The binder covers a surface of strands and flanking loops on a DUF5018-related domain-containing protein from Bacteroidota. It is an 83-residue minibinder that presents mainly its fourth and fifth helices.

Target sequence: MKKITYILWMSWIVMGTSSCLKAGLDEDLPKFRDALMSDVFMEYVYETAGTGASPVVKAVSMNLSGKAFKKREDTGAAVDSAVFTVSVPGASGTFTAEERAKVTTANLSFMCNISTAATMEPVDGAPRPGVPGDFSQPRKYRITAADGSSREWVVRIASFIK

Starting binder: GSEAVKLLKELIEKYPEAREPLEKLLKLVEEFPEFGEHAAIKNFAKNIKQYVEVFSPSWVIEQLITQSKDLLAELEALKKKKQ

Here is the predicted structure of the unmutated complex.
């Protein structure tokens, strides 16, 4: 019974690996084989009192400096890396001193630029891009190019200045 | 296919700052529907659908302009190569 099941599953796998559908088009677009991170951004997201019952969601951009984007081939590491310093801007307006005091590396929203036609997904519980989360430890993302190849990228805050 | 066309029309309406490259890309996909099934176009659509409601409008506009120009250049080169 299990051997028959494996044969049926293998038949599906073989049929699903046919190269006749899109392989030629992907090979004709070599620029879309890149799976690189080229810029990074971080925000602190918070709520303020809105008009009436609805709170207003605000974001304040972190000041990022010392951005280094390194491919594993250049460093000998297991994965690519994006490493940078995060500085919290001064309090201003609705970003009060009290609100600013709440900013940590554990409650930041991460955004980045990746290669055109690539996609990105979190690995090992990394925060979804654009959603506040914990960056107090290095976080891994998989970037997948249009040709299906992928690269893993570690995002790491080298220094946090408050 | 029609999913890519629908998305491109919606993006042109919502983000007029990126209209020119998006309209050119839309016209190309309408003339050559097989490009709408290309993984590059599908990935572009997936990214924009995932990030439109979460990311700042200025970042989204920059991605739309940059990525649609890259897609357009490569697909137009592919079109010329085949004919």
């Amino acid at each position: 019974m299990k051997k028959i099941t494996y044969i049926l599953w293998m038949s599906w796998i073989v049929m699903g690996t046919s190269s006749c559908l899109k392989a030629g088009l992907d090979e004709d677009l070599p620029k879309f084989r890149d799976a690189l991170m080229s810029d990074v951004f971080m925000e602190y997201v918070y709520e303020t009192a809105g008009t009436g019952a609805s709170p207003v969601v605000k974001a304040v951009s972190m000041n990022l400096s010392g951005k280094a984007f390194k491919k594993r081939e250049d460093t000998g590491a297991a994965v690519d890396s994006a490493v940078f310093t995060v500085s919290v801007p001064g309090a201003s307006g609705t970003f009060t001193a009290e609100e600013r005091a709440k900013v940590t590396t554990a409650n930041l929203s991460f955004m980045c630029n990746i290669s055109t036609a690539a996609t990105m997904e979190p690995v090992d519980g990394a925060p979804r891009p654009g959603v506040p989360g914990d960056f107090s430890q290095p976080r891994k993302y998989r970037i997948t190019a249009a040709d299906g190849s992928s690269r893993e990228w570690v995002v790491r805050i080298a220094s946090f200045i408050k | 296919g029609s999913e890519a066309v629908k998305l491109l029309k919606e993006l042109i309406e919502k983000y007029p700052e990126a209209r020119e490259p998006l309209e050119k890309l839309l016209k190309l996909v309408e003339e050559f529907p097989e490009f709408g099934e290309h993984a590059a176009i599908k990935n572009f659509a997936k990214n924009i659908k995932q990030y439109v409601e979460v990311f700042s409008p200025s970042w989204v506009i920059e991605q739309l302009i940059t990525q649609s120009k890259d897609l357009l250049a490569e697909l137009e080169a592919l079109k010329k190569k085949k004919q």

Nothing here comes from experiment: structures and binding effects alike are computational predictions. Each variant is built on the incumbent, the best design so far, and compared with it. Residues belong to the binder unless identified as the target's.

## Polar groups on helix 5

What does E62R+L71Q+E74Q do? It scores far below the incumbent. Leu71 normally rests against target Phe32 and Thr116, and Glu74 against target Lys31 and Phe32, while Glu62 has no lasting contact. The variant cannot be placed reliably. Making a hydrophobic contact polar is a plausible cause, though the replacements are not tested separately.

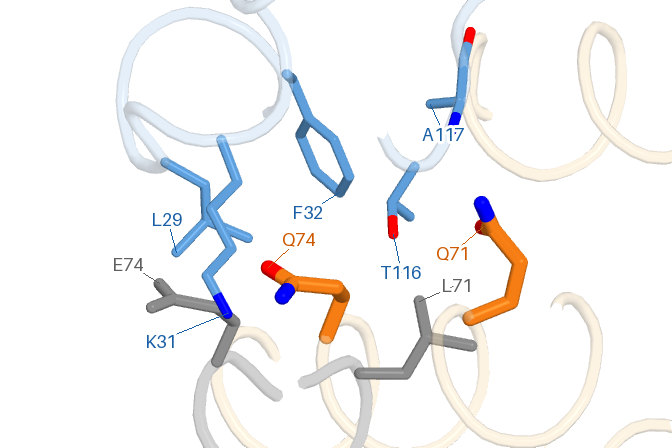
E74Q and L71Q near target Lys31, Phe32 and Thr116, with old side chains gray, new ones orange and target residues blue. Dashes in these pictures mark polar contacts in a single prediction; some don't hold up in repeat predictions, and the text doesn't count them.

## Branched side chains

How does A40T+F55I fare? It is inferior by the score. Thr40, on helix 4, keeps alanine's contact with target Phe32 and adds target Ala117. In the loop after that helix, Phe55 touches target Met111, Pro129 and Gly130, but isoleucine misses the proline. A broad ring may cover this patch better, although contacts elsewhere change too.

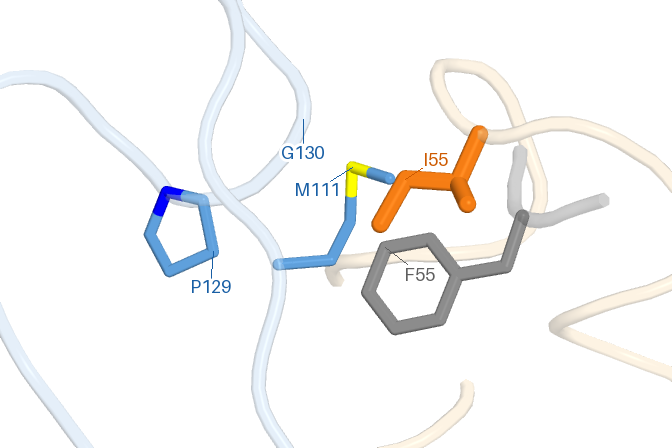
F55I with target Met111, Pro129 and Gly130.

## Two leucines

Can L71Y+L78K improve on the incumbent? Predicted binding is much weaker. Leu71 sits against target Phe32 and Thr116, and Leu78, farther along helix 5, against target Asp28 and Leu29. No dependable binding arrangement emerges. Tyrosine may be too bulky at 71, but the new lysine could also contribute.

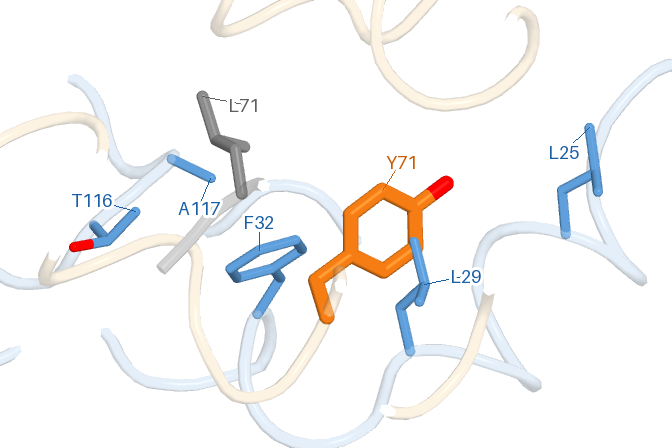
L71Y laid onto the earlier pose, near target Leu29, Phe32 and Thr116.

## Away from direct contact

What about E62Q+K81Y? This variant scores below the incumbent. Neither helix 5 position touches the target steadily, before or after. Yet the binder shifts, and target Asp28 loses both its contact with Leu78 and its salt bridge with Lys82. The contacts do not reveal what causes the movement.

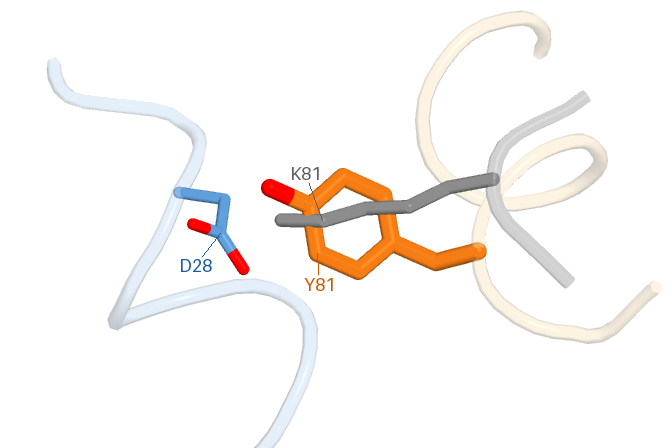
K81Y near target Asp28, with the old binder laid onto the new pose.

## Lysine and alanine

Where does L71K+E74A land? Far below the incumbent by the score. Both original residues touch target Phe32, and the variant's placement is uncertain. Lysine puts a charge on a hydrophobic contact, while alanine removes an acid beside target Lys31. All three variants altering Leu71 fare badly, suggesting that its size and nonpolar character matter, though none isolates it.

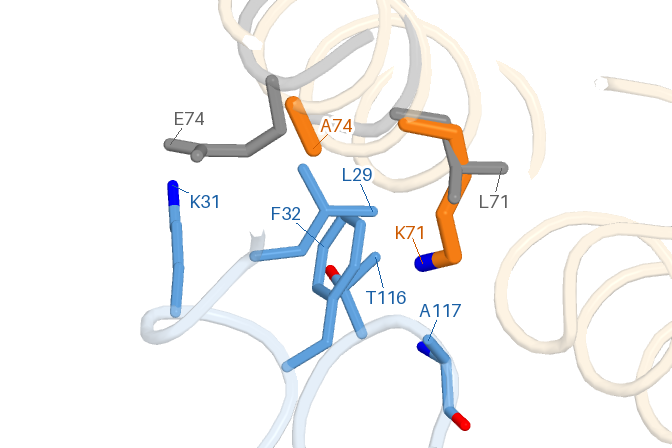
E74A and L71K laid onto the earlier pose, near target Lys31, Phe32 and Thr116.

## Three different rings

What follows from K42P+F55H+E74Y? The variant is predicted to bind much more weakly. The binder moves, and His55 meets target Val45 and Val57 instead of the Met111 patch. Tyr74 keeps target Phe32 and hydrogen-bonds to the backbone of target Pro30, but the contacts with target Asp28 vanish. Position 42 stays off the interface, where proline could still disturb helix 4.

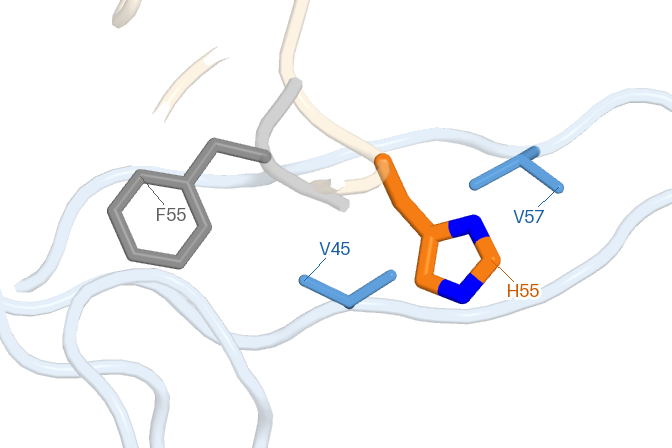
F55H with target Val45 and Val57, the old binder laid onto the new pose.

## Positions 42 and 78

Does K42R+L78P help? No, it is inferior by the score. Position 42 remains without a steady partner, and Pro78 gives up leucine's contacts with target Asp28 and Leu29. The binder shifts, separating His38 from target Leu25 and Glu74 from target Lys31, and breaking the Lys82 salt bridge. Proline lacks a backbone hydrogen-bond donor and may distort helix 5.

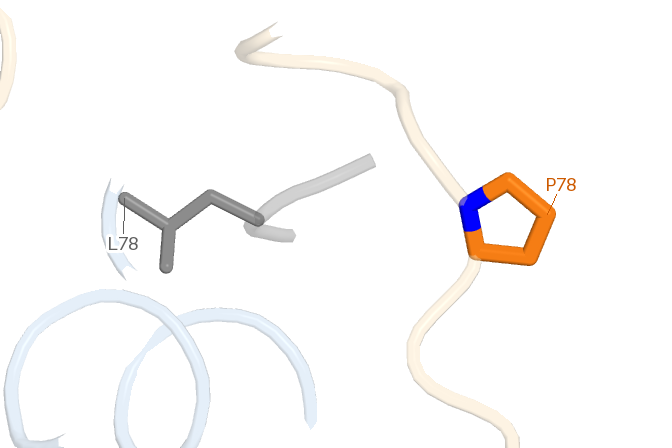
L78P with the old binder laid onto the new pose and no target residue close enough to draw.

## Two amides

What happens with N47S+Q67L? The score falls far below the incumbent's. Asn47, on helix 4, hydrogen-bonds to the backbone of target Ala118, and Gln67, on helix 5, lies against target Thr116. The variant finds no trustworthy placement. Serine may be too short for that bond, and leucine may suit the polar threonine less well.

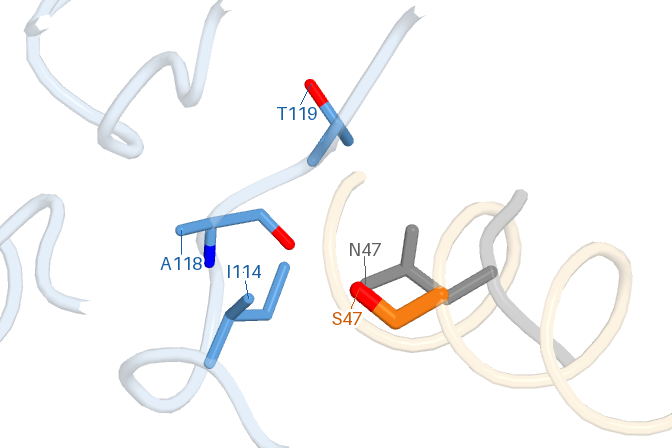
N47S laid onto the earlier pose, near target Ile114, Ala118 and Thr119.

## Changing sizes

How does E37D+A40L+L78A compare? It is greatly inferior by the score. Glu37, on helix 3, has no steady contact, Ala40 touches target Phe32, and Leu78 touches target Asp28 and Leu29. The variant's binding position is unresolved. Leucine could crowd the space that alanine fills, though the other replacements may share the blame.

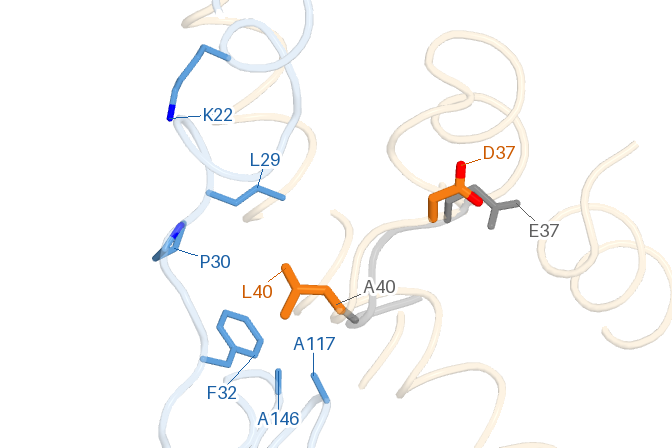
A40L and E37D near target Leu29, Phe32, Ala117 and Ala146.

## Alanine and arginine

What is the effect of Q63A+L78R? Much weaker binding is predicted. Alanine cannot make the hydrogen bond from Gln63, on helix 5, to target Asn113. Arg78 retains target Leu29 but does not pair with target Asp28, which also loses Lys82 as the binder shifts. A nearby opposite charge does not guarantee a salt bridge.

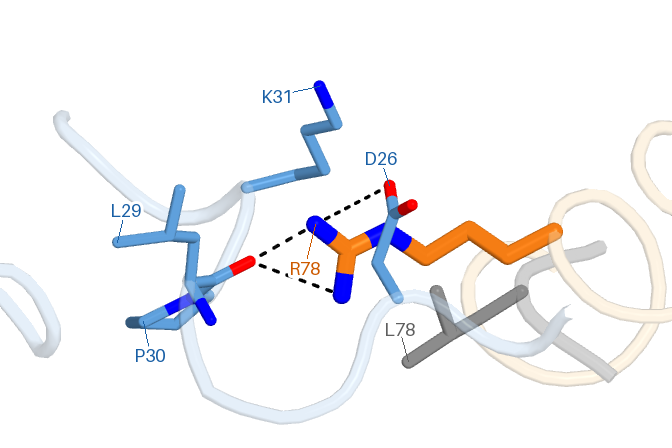
L78R near target Asp26, Leu29 and Lys31, with the old binder laid onto the new pose.

## Leucine at polar positions

And N47L+D70L? This variant scores far below the incumbent. Leu47 touches target Ile114 but cannot hydrogen-bond to target Ala118. On helix 5, Asp70 hydrogen-bonds to target Thr116, which leucine only grazes. New polar links elsewhere, including a salt bridge from Lys81 to target Asp28, apparently fail to compensate.

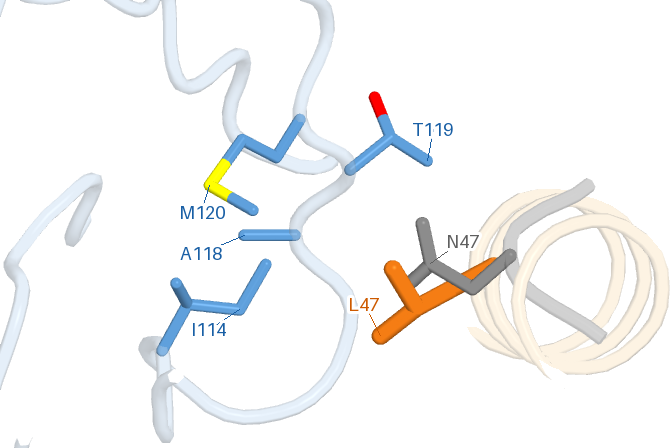
N47L with target Ile114, Ala118 and Thr119.

## Moving a hydroxyl

How does V5A+Y51F+V54S perform? It is predicted to bind more weakly. Position 5, on helix 1, stays clear of the target. On helix 4, Phe51 gains a contact with target Met111 that tyrosine lacks, and Ser54 keeps valine's contact with target Gly130. The contacts leave the decline unexplained.

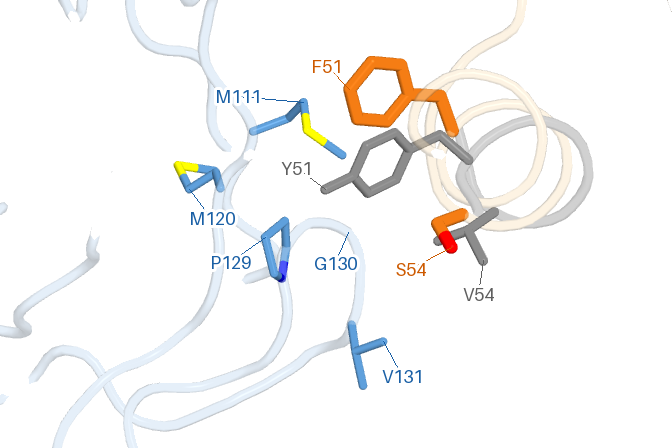
V54S and Y51F near target Met111, Pro129 and Gly130.

## The loop before helix 4

What comes of V29I+H38Y? It scores above the incumbent and takes its place, with both replacements carried forward. Position 29, on helix 2, has no steady target contact either way. His38 touches target Leu25 and Leu29, Tyr38 only the latter, and Phe55 loses target Gly130. Tyrosine's larger ring may suit the leucine, or isoleucine may stabilize the binder, but the contacts show no clear reason.

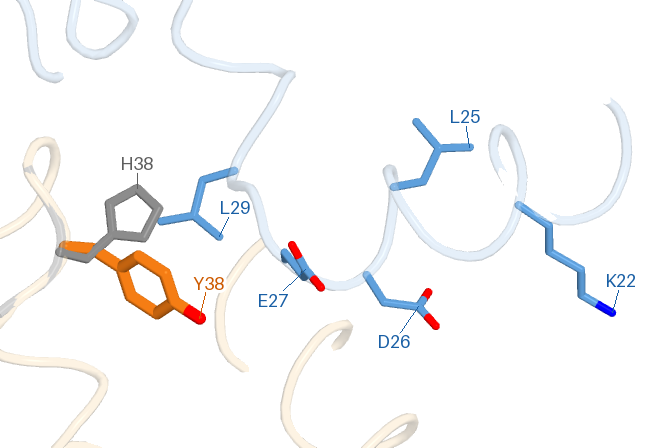
H38Y near target Leu25, Glu27 and Leu29.

## A smaller aromatic

What does V5K+W59F+L78A bring? It is superior by the score and becomes the incumbent, keeping all three replacements. On helix 5, Trp59 touches target Phe41 and Met111 and, in the preceding design, hydrogen-bonds to target Asn113. Phe59 keeps only the first contact, but Phe55 gains target Pro129 and Gly130, so the smaller ring may let its neighbor settle. Leu78 by now only brushes target Leu29, as does alanine, and position 5 remains out of contact.

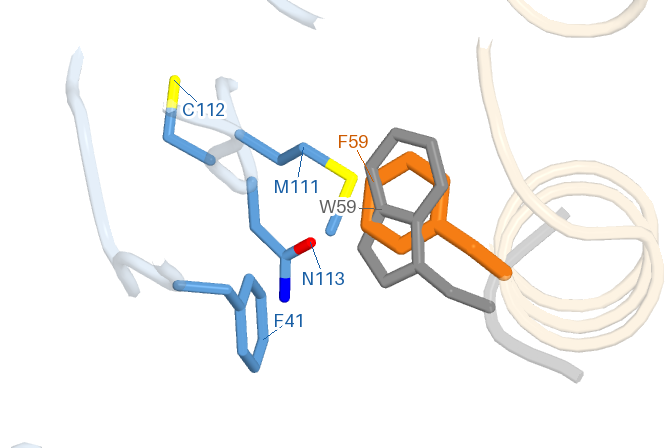
W59F with target Phe41, Met111 and Asn113.

## A longer acid

Where does V54A+V60F+D70E stand? It is far inferior by the score. Glu70 preserves aspartate's hydrogen bond and contact with target Thr116, whereas Ala54 loses target Gly130. Position 60, on helix 5, has no steady target contact before or after. The lost contact, or strain within the binder from phenylalanine, could be responsible.

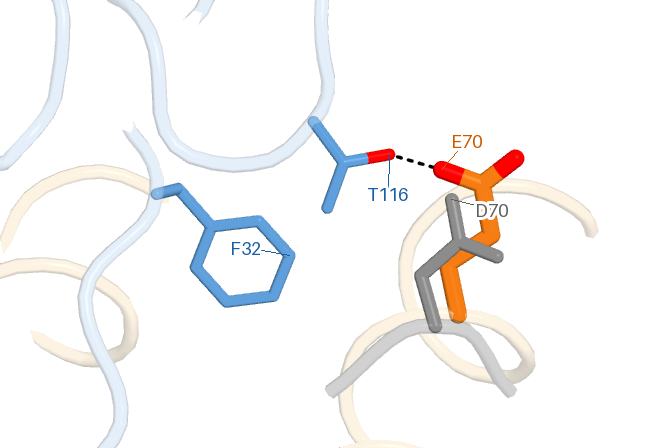
D70E with target Phe32 and Thr116.

## What the target wants

The best design overall is V5K+V29I+H38Y+W59F+L78A, which scores above the start and has a confidently modelled interface.

Its sequence: GSEAKKLLKELIEKYPEAREPLEKLLKLIEEFPEFGEYAAIKNFAKNIKQYVEVFSPSFVIEQLITQSKDLLAELEAAKKKKQ

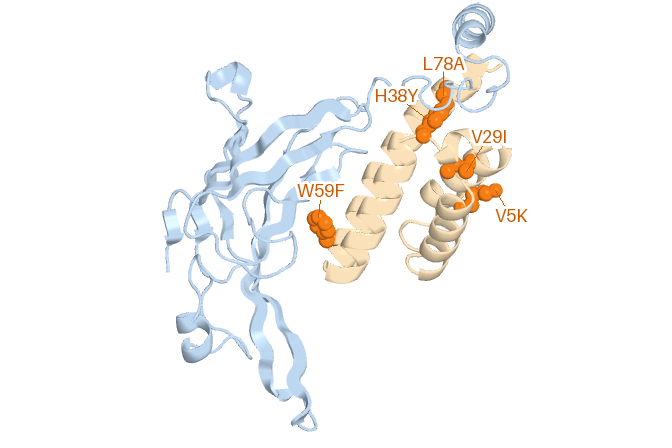
The final complex, with the target pale blue, the binder pale orange and side chains that differ from the start as orange spheres.

Since every variant combines replacements, individual preferences are inferences. The predictions favor a small residue at 40 and leucine at 71 against target Phe32. They favor phenylalanine at 55 over target Met111, Pro129 and Gly130, valine at 54 beside it, and phenylalanine at 59 against target Phe41. Tyr38 covers target Leu25 and Leu29 in the final model.

Between these patches, the predictions favor hydrogen-bonding side chains: Asn43 and Asn47 to the backbone of target Ala117 and Ala118, Gln63 to target Asn113, and Asp70 to target Thr116. Gln67 also rests on that threonine, and Glu74 forms a salt bridge with target Lys31.

The predictions argue against polar or bulky residues at 71, leucine at 40, proline in the contacting helices, and trading those hydrogen bonds for hydrophobic contacts.